The target is a recombinase family protein from Gemmiger.

Target sequence: MVEDKEKHLFFPRVWLYARTSTKDHDVVDWQLSELADWAAQEGYRVVGRSYDFASPKVIWCSGLSAMLHVVRRGEVDAVAVTWISSLGRTRKKLIKILATLQKHNVALITTEENLRYQLYLYGLDTVLVKHTMRKADERSCPTA

Starting binder sequence: MDEKVEAALEDFKNFANAPPEERIFYAQDVLYVAKFMYRRYRERGDGSEATERELRELAELIEEMERILRELARELRQ

However plausible, the structures and binding effects described here are computed predictions, not measurements.

## Variant 1: D11G and D29E

Binder residues D11 and D29 both hydrogen-bond to target S21, and D29 also rests against target T20. With D11G and D29E together, predicted affinity falls. E29 bonds to both target residues, but G11 gives up its bond, and binder K4 loses its salt bridge to target D24. The loss could come from the longer glutamate or from glycine, which tends to loosen helices. The starting design remains the incumbent.

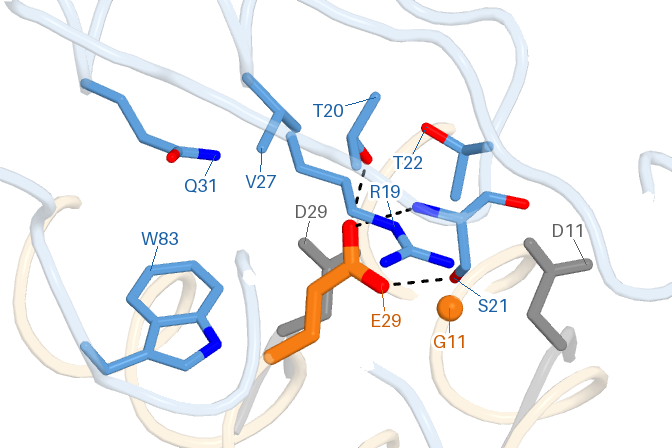
D29E and D11G near target T20, S21 and T22, with old side chains gray, new ones orange and target residues blue. Each close-up shows one of several predicted models, with close polar atoms joined by dashes; the discussion ignores those that don't recur across predictions.

## Variant 2: D29S

D29S alone shortens the side chain that meets target T20 and S21 and removes its charge. The edit is predicted to be tolerated, though it brings no gain and is not kept. Serine only grazes target S21, which suggests that the aspartate's hydrogen bond contributes little on balance.

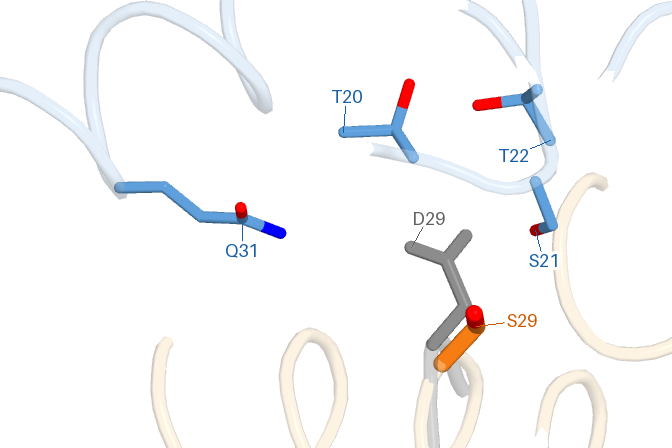
D29S beside target T20, S21 and T22.

## Variant 3: E21R

E21R reverses the charge of a helix 2 residue that lies against target T90 and bonds to the backbone of target R91. Predicted affinity is about the same, and the incumbent stays. Arginine forfeits the bond but contacts target T90, R91 and Y122. This broader contact may offset the cost of approaching R91's positive charge.

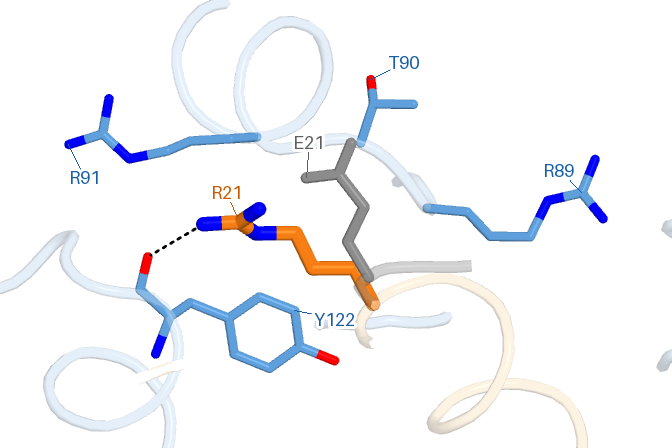
E21R among target R89, T90, R91 and Y122.

## Variant 4: D11S and F36Y

D11S shortens a partner of target S21, while F36Y adds a hydroxyl to the ring lying against target W30 and E34. By the model, this variant is much less likely to bind. S11 makes no bond to target S21, and Y36 retains W30 but loses E34. Both sites shed an interaction, so neither edit can be singled out.

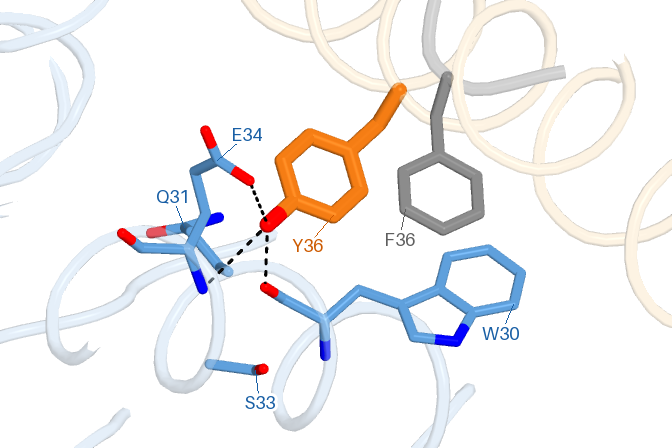
F36Y alongside target W30, Q31, S33 and E34.

## Variant 5: Q28E and L76R

Binder Q28 touches target W83 and bonds to target S85, while L76, in binder helix 3, nestles against target R91 and Y122. Introducing charges through Q28E and L76R is predicted to destabilize the complex severely. E28 preserves the glutamine's contacts. R76 bonds to the target backbone at L121 and Y122 but sits close to R91. Repulsion there is a possible cause, as is partial burial of the new acid.

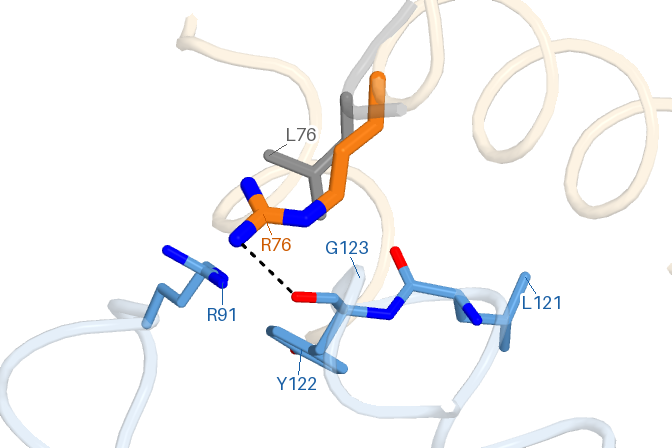
L76R near target R91, L121 and Y122.

## Variant 6: Y32H

Y32H replaces a helix 2 tyrosine surrounded by target V27, W30, Q31, E34, T82, W83 and E112, and hydrogen-bonded to E34 and the backbone of W30 and Q31. Predicted affinity falls. Histidine bonds to target W83 and still touches T82, but it is probably too short to reach the target helix carrying W30 and E34.

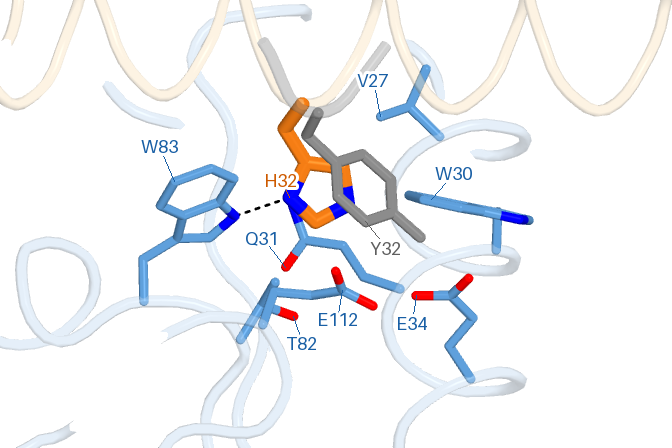
Y32H amid target W30, Q31, E34, T82 and W83.

## Variant 7: A7N, A8S and Q28N

A7N and A8S alter helix 1 alanines that only brush target T22, and Q28N shortens the amide beside target W83 and S85. The combination is predicted to be tolerated, without displacing the incumbent. N7 and S8 stay peripheral, and N28 retains both partners, suggesting that glutamine's full length is unnecessary.

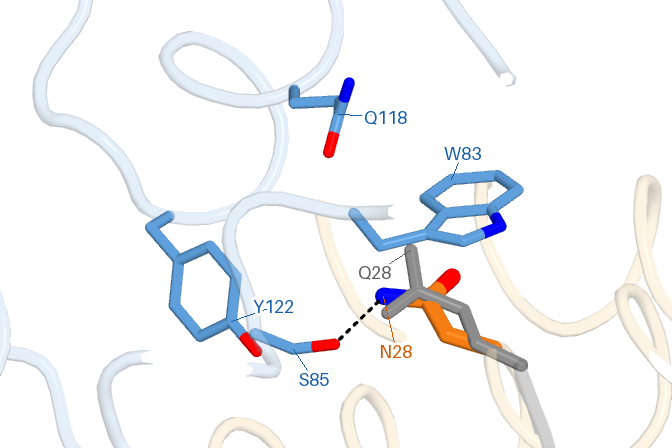
Q28N beside target W83 and S85.

## Variant 8: K4S and L76E

K4S removes a lysine that forms salt bridges with target D24 and D26 and touches W30. L76E puts an acid in place of the leucine against target R91 and Y122. Predicted affinity falls sharply. The binder cannot be placed reliably on the target, so there are no new contacts to interpret. Losing charge pairing and hydrophobic contact at once may be responsible.

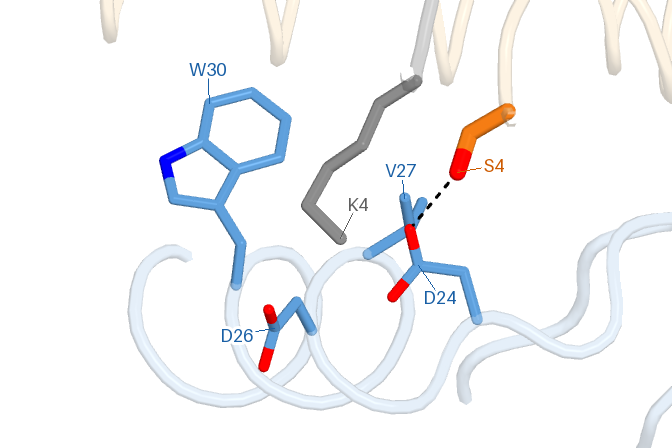
K4S with target D24, D26, V27 and W30.

## Variant 9: F36H

F36H exchanges the phenyl ring against target W30 and E34 for an imidazole. Predicted affinity rises, and this variant becomes the incumbent. H36 maintains contact with target W30 and adds a hydrogen bond to E34. Histidine appears to suit this mixed surface by offering a flat ring to the tryptophan and a donor to the carboxylate.

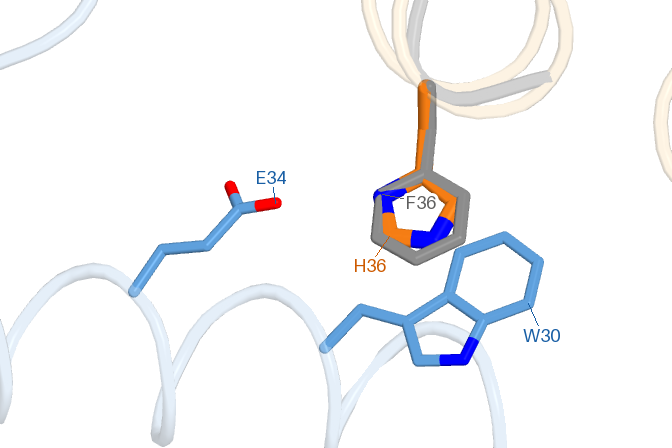
F36H next to target W30 and E34.

## Variant 10: K4Y and H36V

K4Y replaces the lysine paired with target D24 and D26, and H36V replaces the histidine bonded to target E34. Together they are predicted to be damaging. Y4 covers the same target residues as lysine and hydrogen-bonds to D26, but cannot form salt bridges. V36 touches only target W30. Weaker polar pairing at either site could explain the decline.

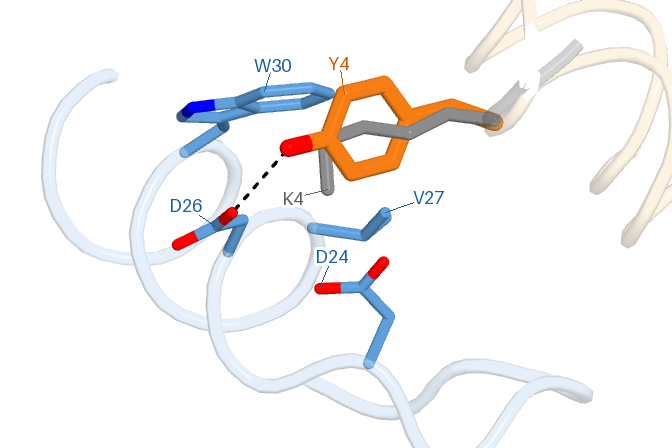
K4Y near target D24, D26 and W30.

## Variant 11: D11S, Y32F and H36F

D11S, Y32F and H36F all alter hydrogen-bonding groups: D11 bonds to target S21, Y32 to target E34 and the nearby backbone, and H36 also to E34. The resulting design is less likely to bind, by the model. Both phenylalanines contact target V27 and W30, but all of those bonds disappear. Nonpolar contact apparently does not make up for them, although the individual costs cannot be separated.

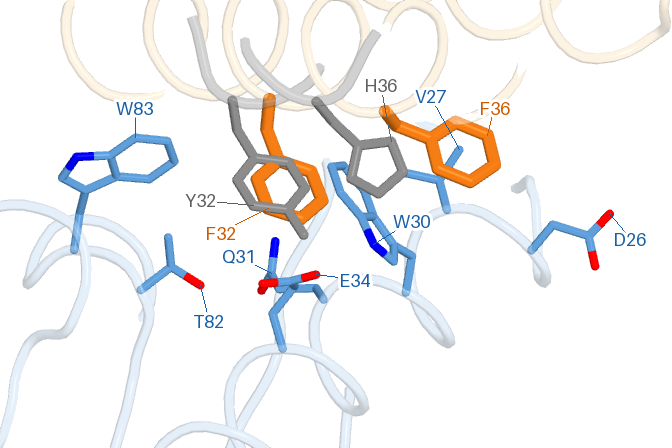
Y32F and H36F with target V27, W30, Q31, E34 and W83.

## Variant 12: Q28Y, L31R and R77E

Q28Y enlarges the residue bonded to target S85, and L31R places a charge where leucine skims target W83. R77E reverses a charge paired with target D125, replacing an arginine that also bonds to the backbone of target Y120. The set is predicted to be strongly damaging. Y28 touches W83 without bonding to S85, R31 scarcely reaches target E112, and E77 loses both the salt bridge and the backbone bond. Crowding near W83 and an acid near D125 are both plausible liabilities.

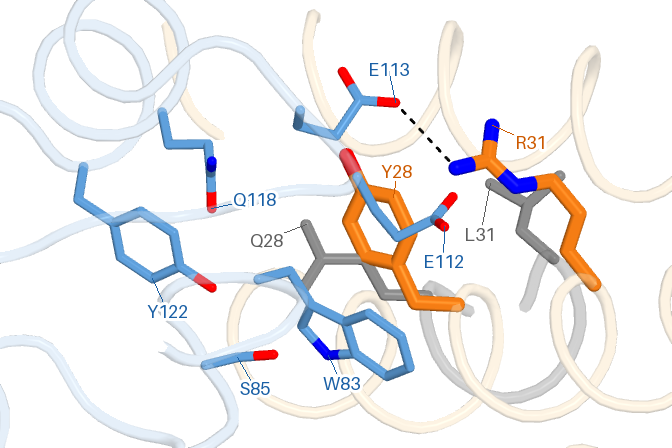
Q28Y and L31R near target W83, S85 and E112.

## Variant 13: Y32V

Y32V substitutes a small branched side chain for the tyrosine spanning from target W30 and E34 to T82 and W83. Predicted affinity falls steeply. Valine touches only target Q31 and W83, with no hydrogen bonds, and binder E22 and F25 also lose contacts. The tyrosine may therefore help seat helix 2 as a whole.

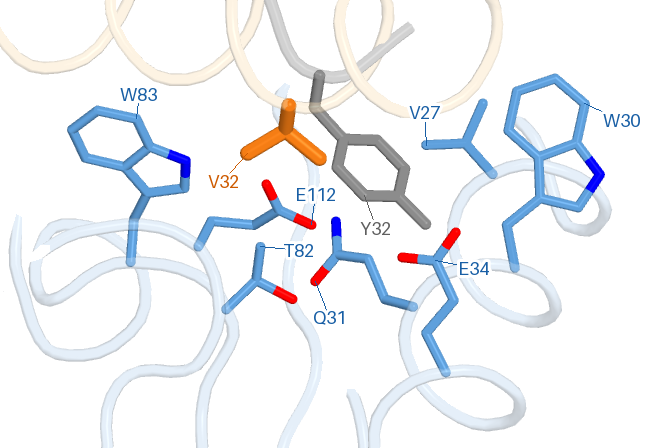
Y32V amid target W30, Q31, E34 and W83.

## Variant 14: K4H and Q28S

K4H changes the lysine that meets target D24, D26 and W30, while Q28S trims the glutamine at target W83 and S85. The pair is predicted to stabilize the complex, and both edits join F36H in the incumbent. H4 lacks the salt bridges but hydrogen-bonds to target D26 and lies against V27 and W30. S28 keeps its predecessor's partners, and binder L31 and L69 now contact target W83. A smaller residue at 28 may let these leucines approach, though either edit could supply the gain.

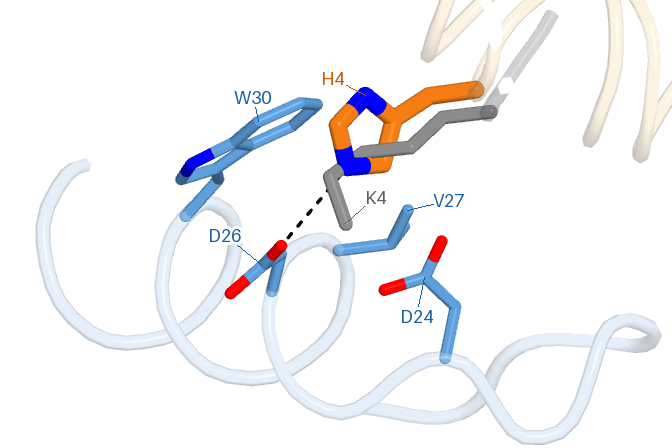
K4H beside target D24, D26, V27 and W30.

## Variant 15: Y32Q

Y32Q puts a flexible amide in place of the tyrosine bonded to target E34 and the backbone of W30 and Q31. By the model, binding becomes far less likely. Glutamine turns instead to target W83 and S85, and binder H4 loses its bond to target D26. Hydrogen-bonding ability seems insufficient without the ring's reach and rigidity.

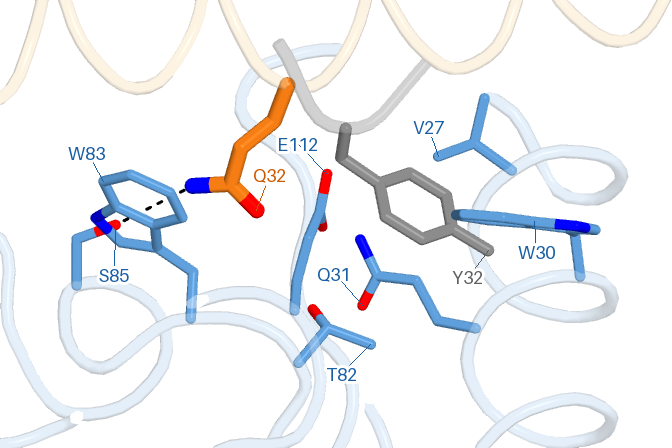
Y32Q with target W30, Q31, W83 and S85.

## Variant 16: Y32F

Y32F, now made alone, removes just the hydroxyl that bonds to target E34 and the neighboring backbone. This is predicted to destabilize the complex greatly. Phenylalanine preserves most of the ring's contacts but none of the bonds, strongly suggesting that the hydroxyl matters in its own right. The contacts do not explain why the penalty is milder in variant 11, which includes this edit in a different background.

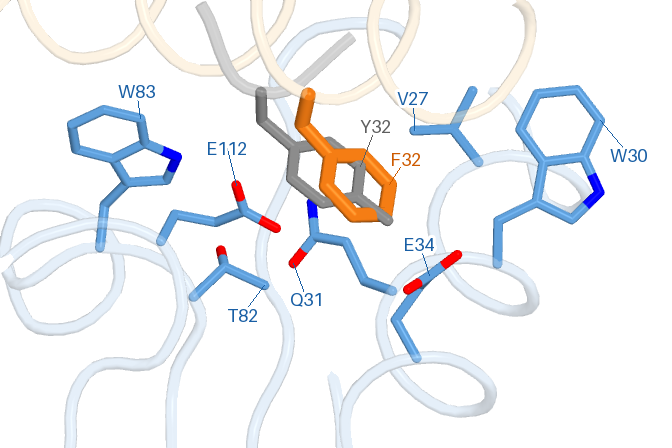
Y32F amid target V27, W30, Q31, E34 and T82.

## Variant 17: E21D and H36F

E21D shortens the acid that reaches target T90 and the backbone of R91, and H36F removes the imidazole bonded to target E34. Predicted affinity falls by a large margin. D21 is left at the fringe of the target loop, while F36 touches target W30 and E34 without a bond. The reversal of an earlier gain at 36 probably contributes, and lost reach at 21 may add to it.

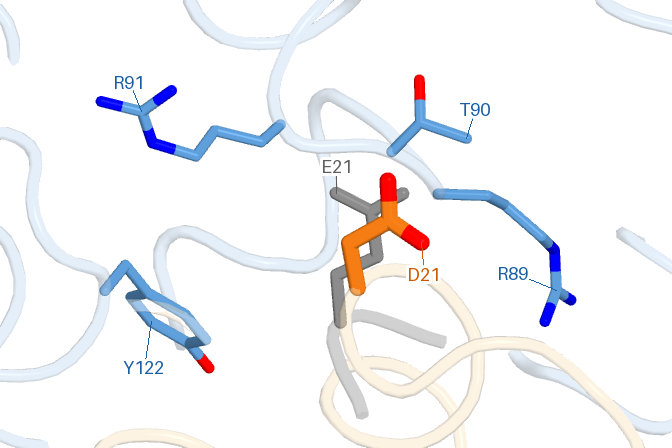
E21D near target R89, T90 and R91.

## Variant 18: F15Q, D29N and E43A

F15Q replaces a ring touching target P56, D29N neutralizes the aspartate bonded to target T20 and S21, and E43A alters a residue with no lasting target contact. The combination is predicted to be advantageous and becomes the incumbent. N29 keeps those bonds and adds one to the S21 backbone, while binder D11 gains a bond to the backbone of target T22. Neither Q15 nor A43 steadily engages the target. Asparagine's ability to donate as well as accept hydrogen bonds is an attractive explanation, but no variant isolates it.

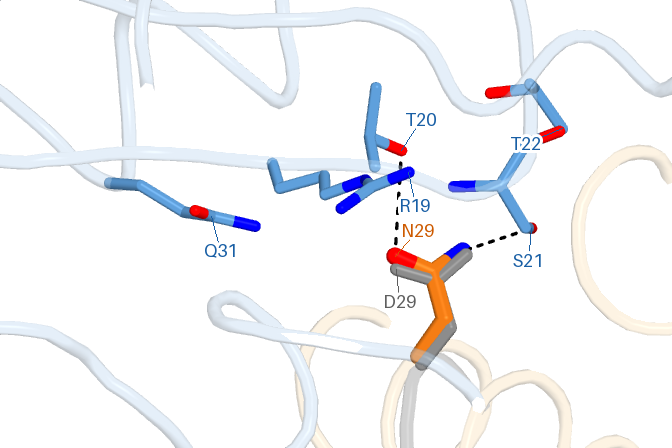
D29N beside target T20, S21 and T22.

## Variant 19: S28Q and L55I

S28Q restores glutamine where serine meets target W83 and S85, and L55I changes a helix 3 residue with no persistent target contact. Predicted affinity falls, so the incumbent stands. Q28 has the same partners as serine, but binder L69 loses contact with target W83. This fits the idea that a small residue leaves room for closer packing, although an effect of L55I on the binder's fold cannot be excluded.

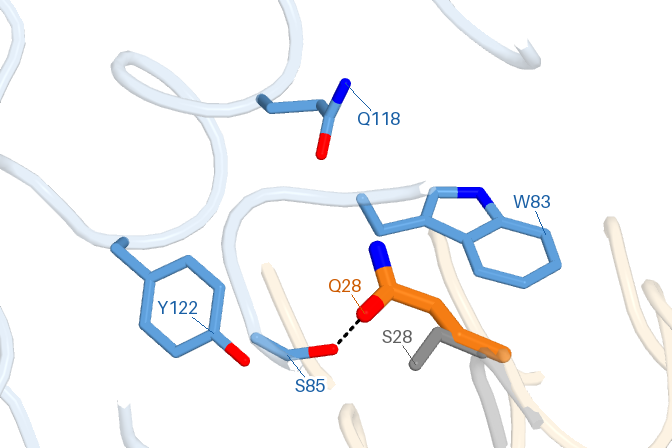
S28Q near target W83, S85, Q118 and Y122.

## The final design and the target's preferences

The best design is variant 18, which carries K4H, F15Q, Q28S, D29N, F36H and E43A. Its predicted affinity is far above that of the starting design, and its interface is modelled with confidence.

Final binder sequence: MDEHVEAALEDFKNQANAPPEERIFYASNVLYVAKHMYRRYRARGDGSEATERELRELAELIEEMERILRELARELRQ

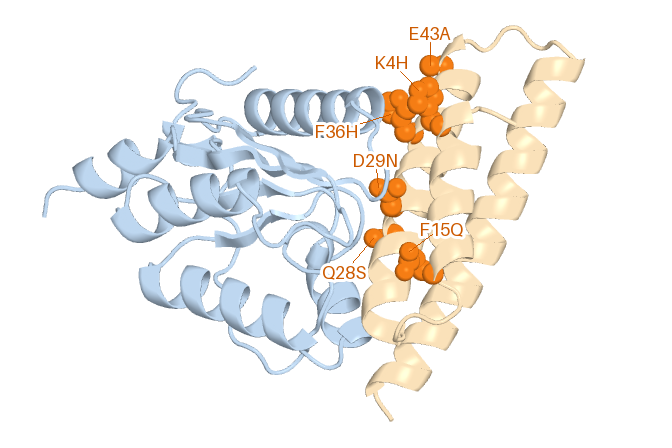
The final complex, with the target pale blue, the binder pale orange and side chains that differ from the start as orange spheres.

The predictions favor an interface carried by binder helix 2 and anchored by tyrosine at 32, whose ring and hydroxyl both engage the target helix around W30, Q31 and E34. Histidine is preferred at 36, where it combines contact with target W30 and a bond to E34. With less certainty, because the edits come in groups, the predictions favor serine at 28 beside target W83 and S85, asparagine at 29 against target T20 and S21, and histidine at 4 near target D26 and W30.

Around this core, the favored designs retain D11 for target S21, a leucine at 76 against target Y122, and R77 paired with target D125. Position 21 accepts a long side chain of either charge. Binder F25 makes broad contact, including with target R19 and R89, but is never varied.

The predictions argue most clearly against replacing Y32, even with phenylalanine. Combined edits also caution against charge at 76, an acid at 77, bulk or an acid at 28, and shorter side chains at 11 or 21.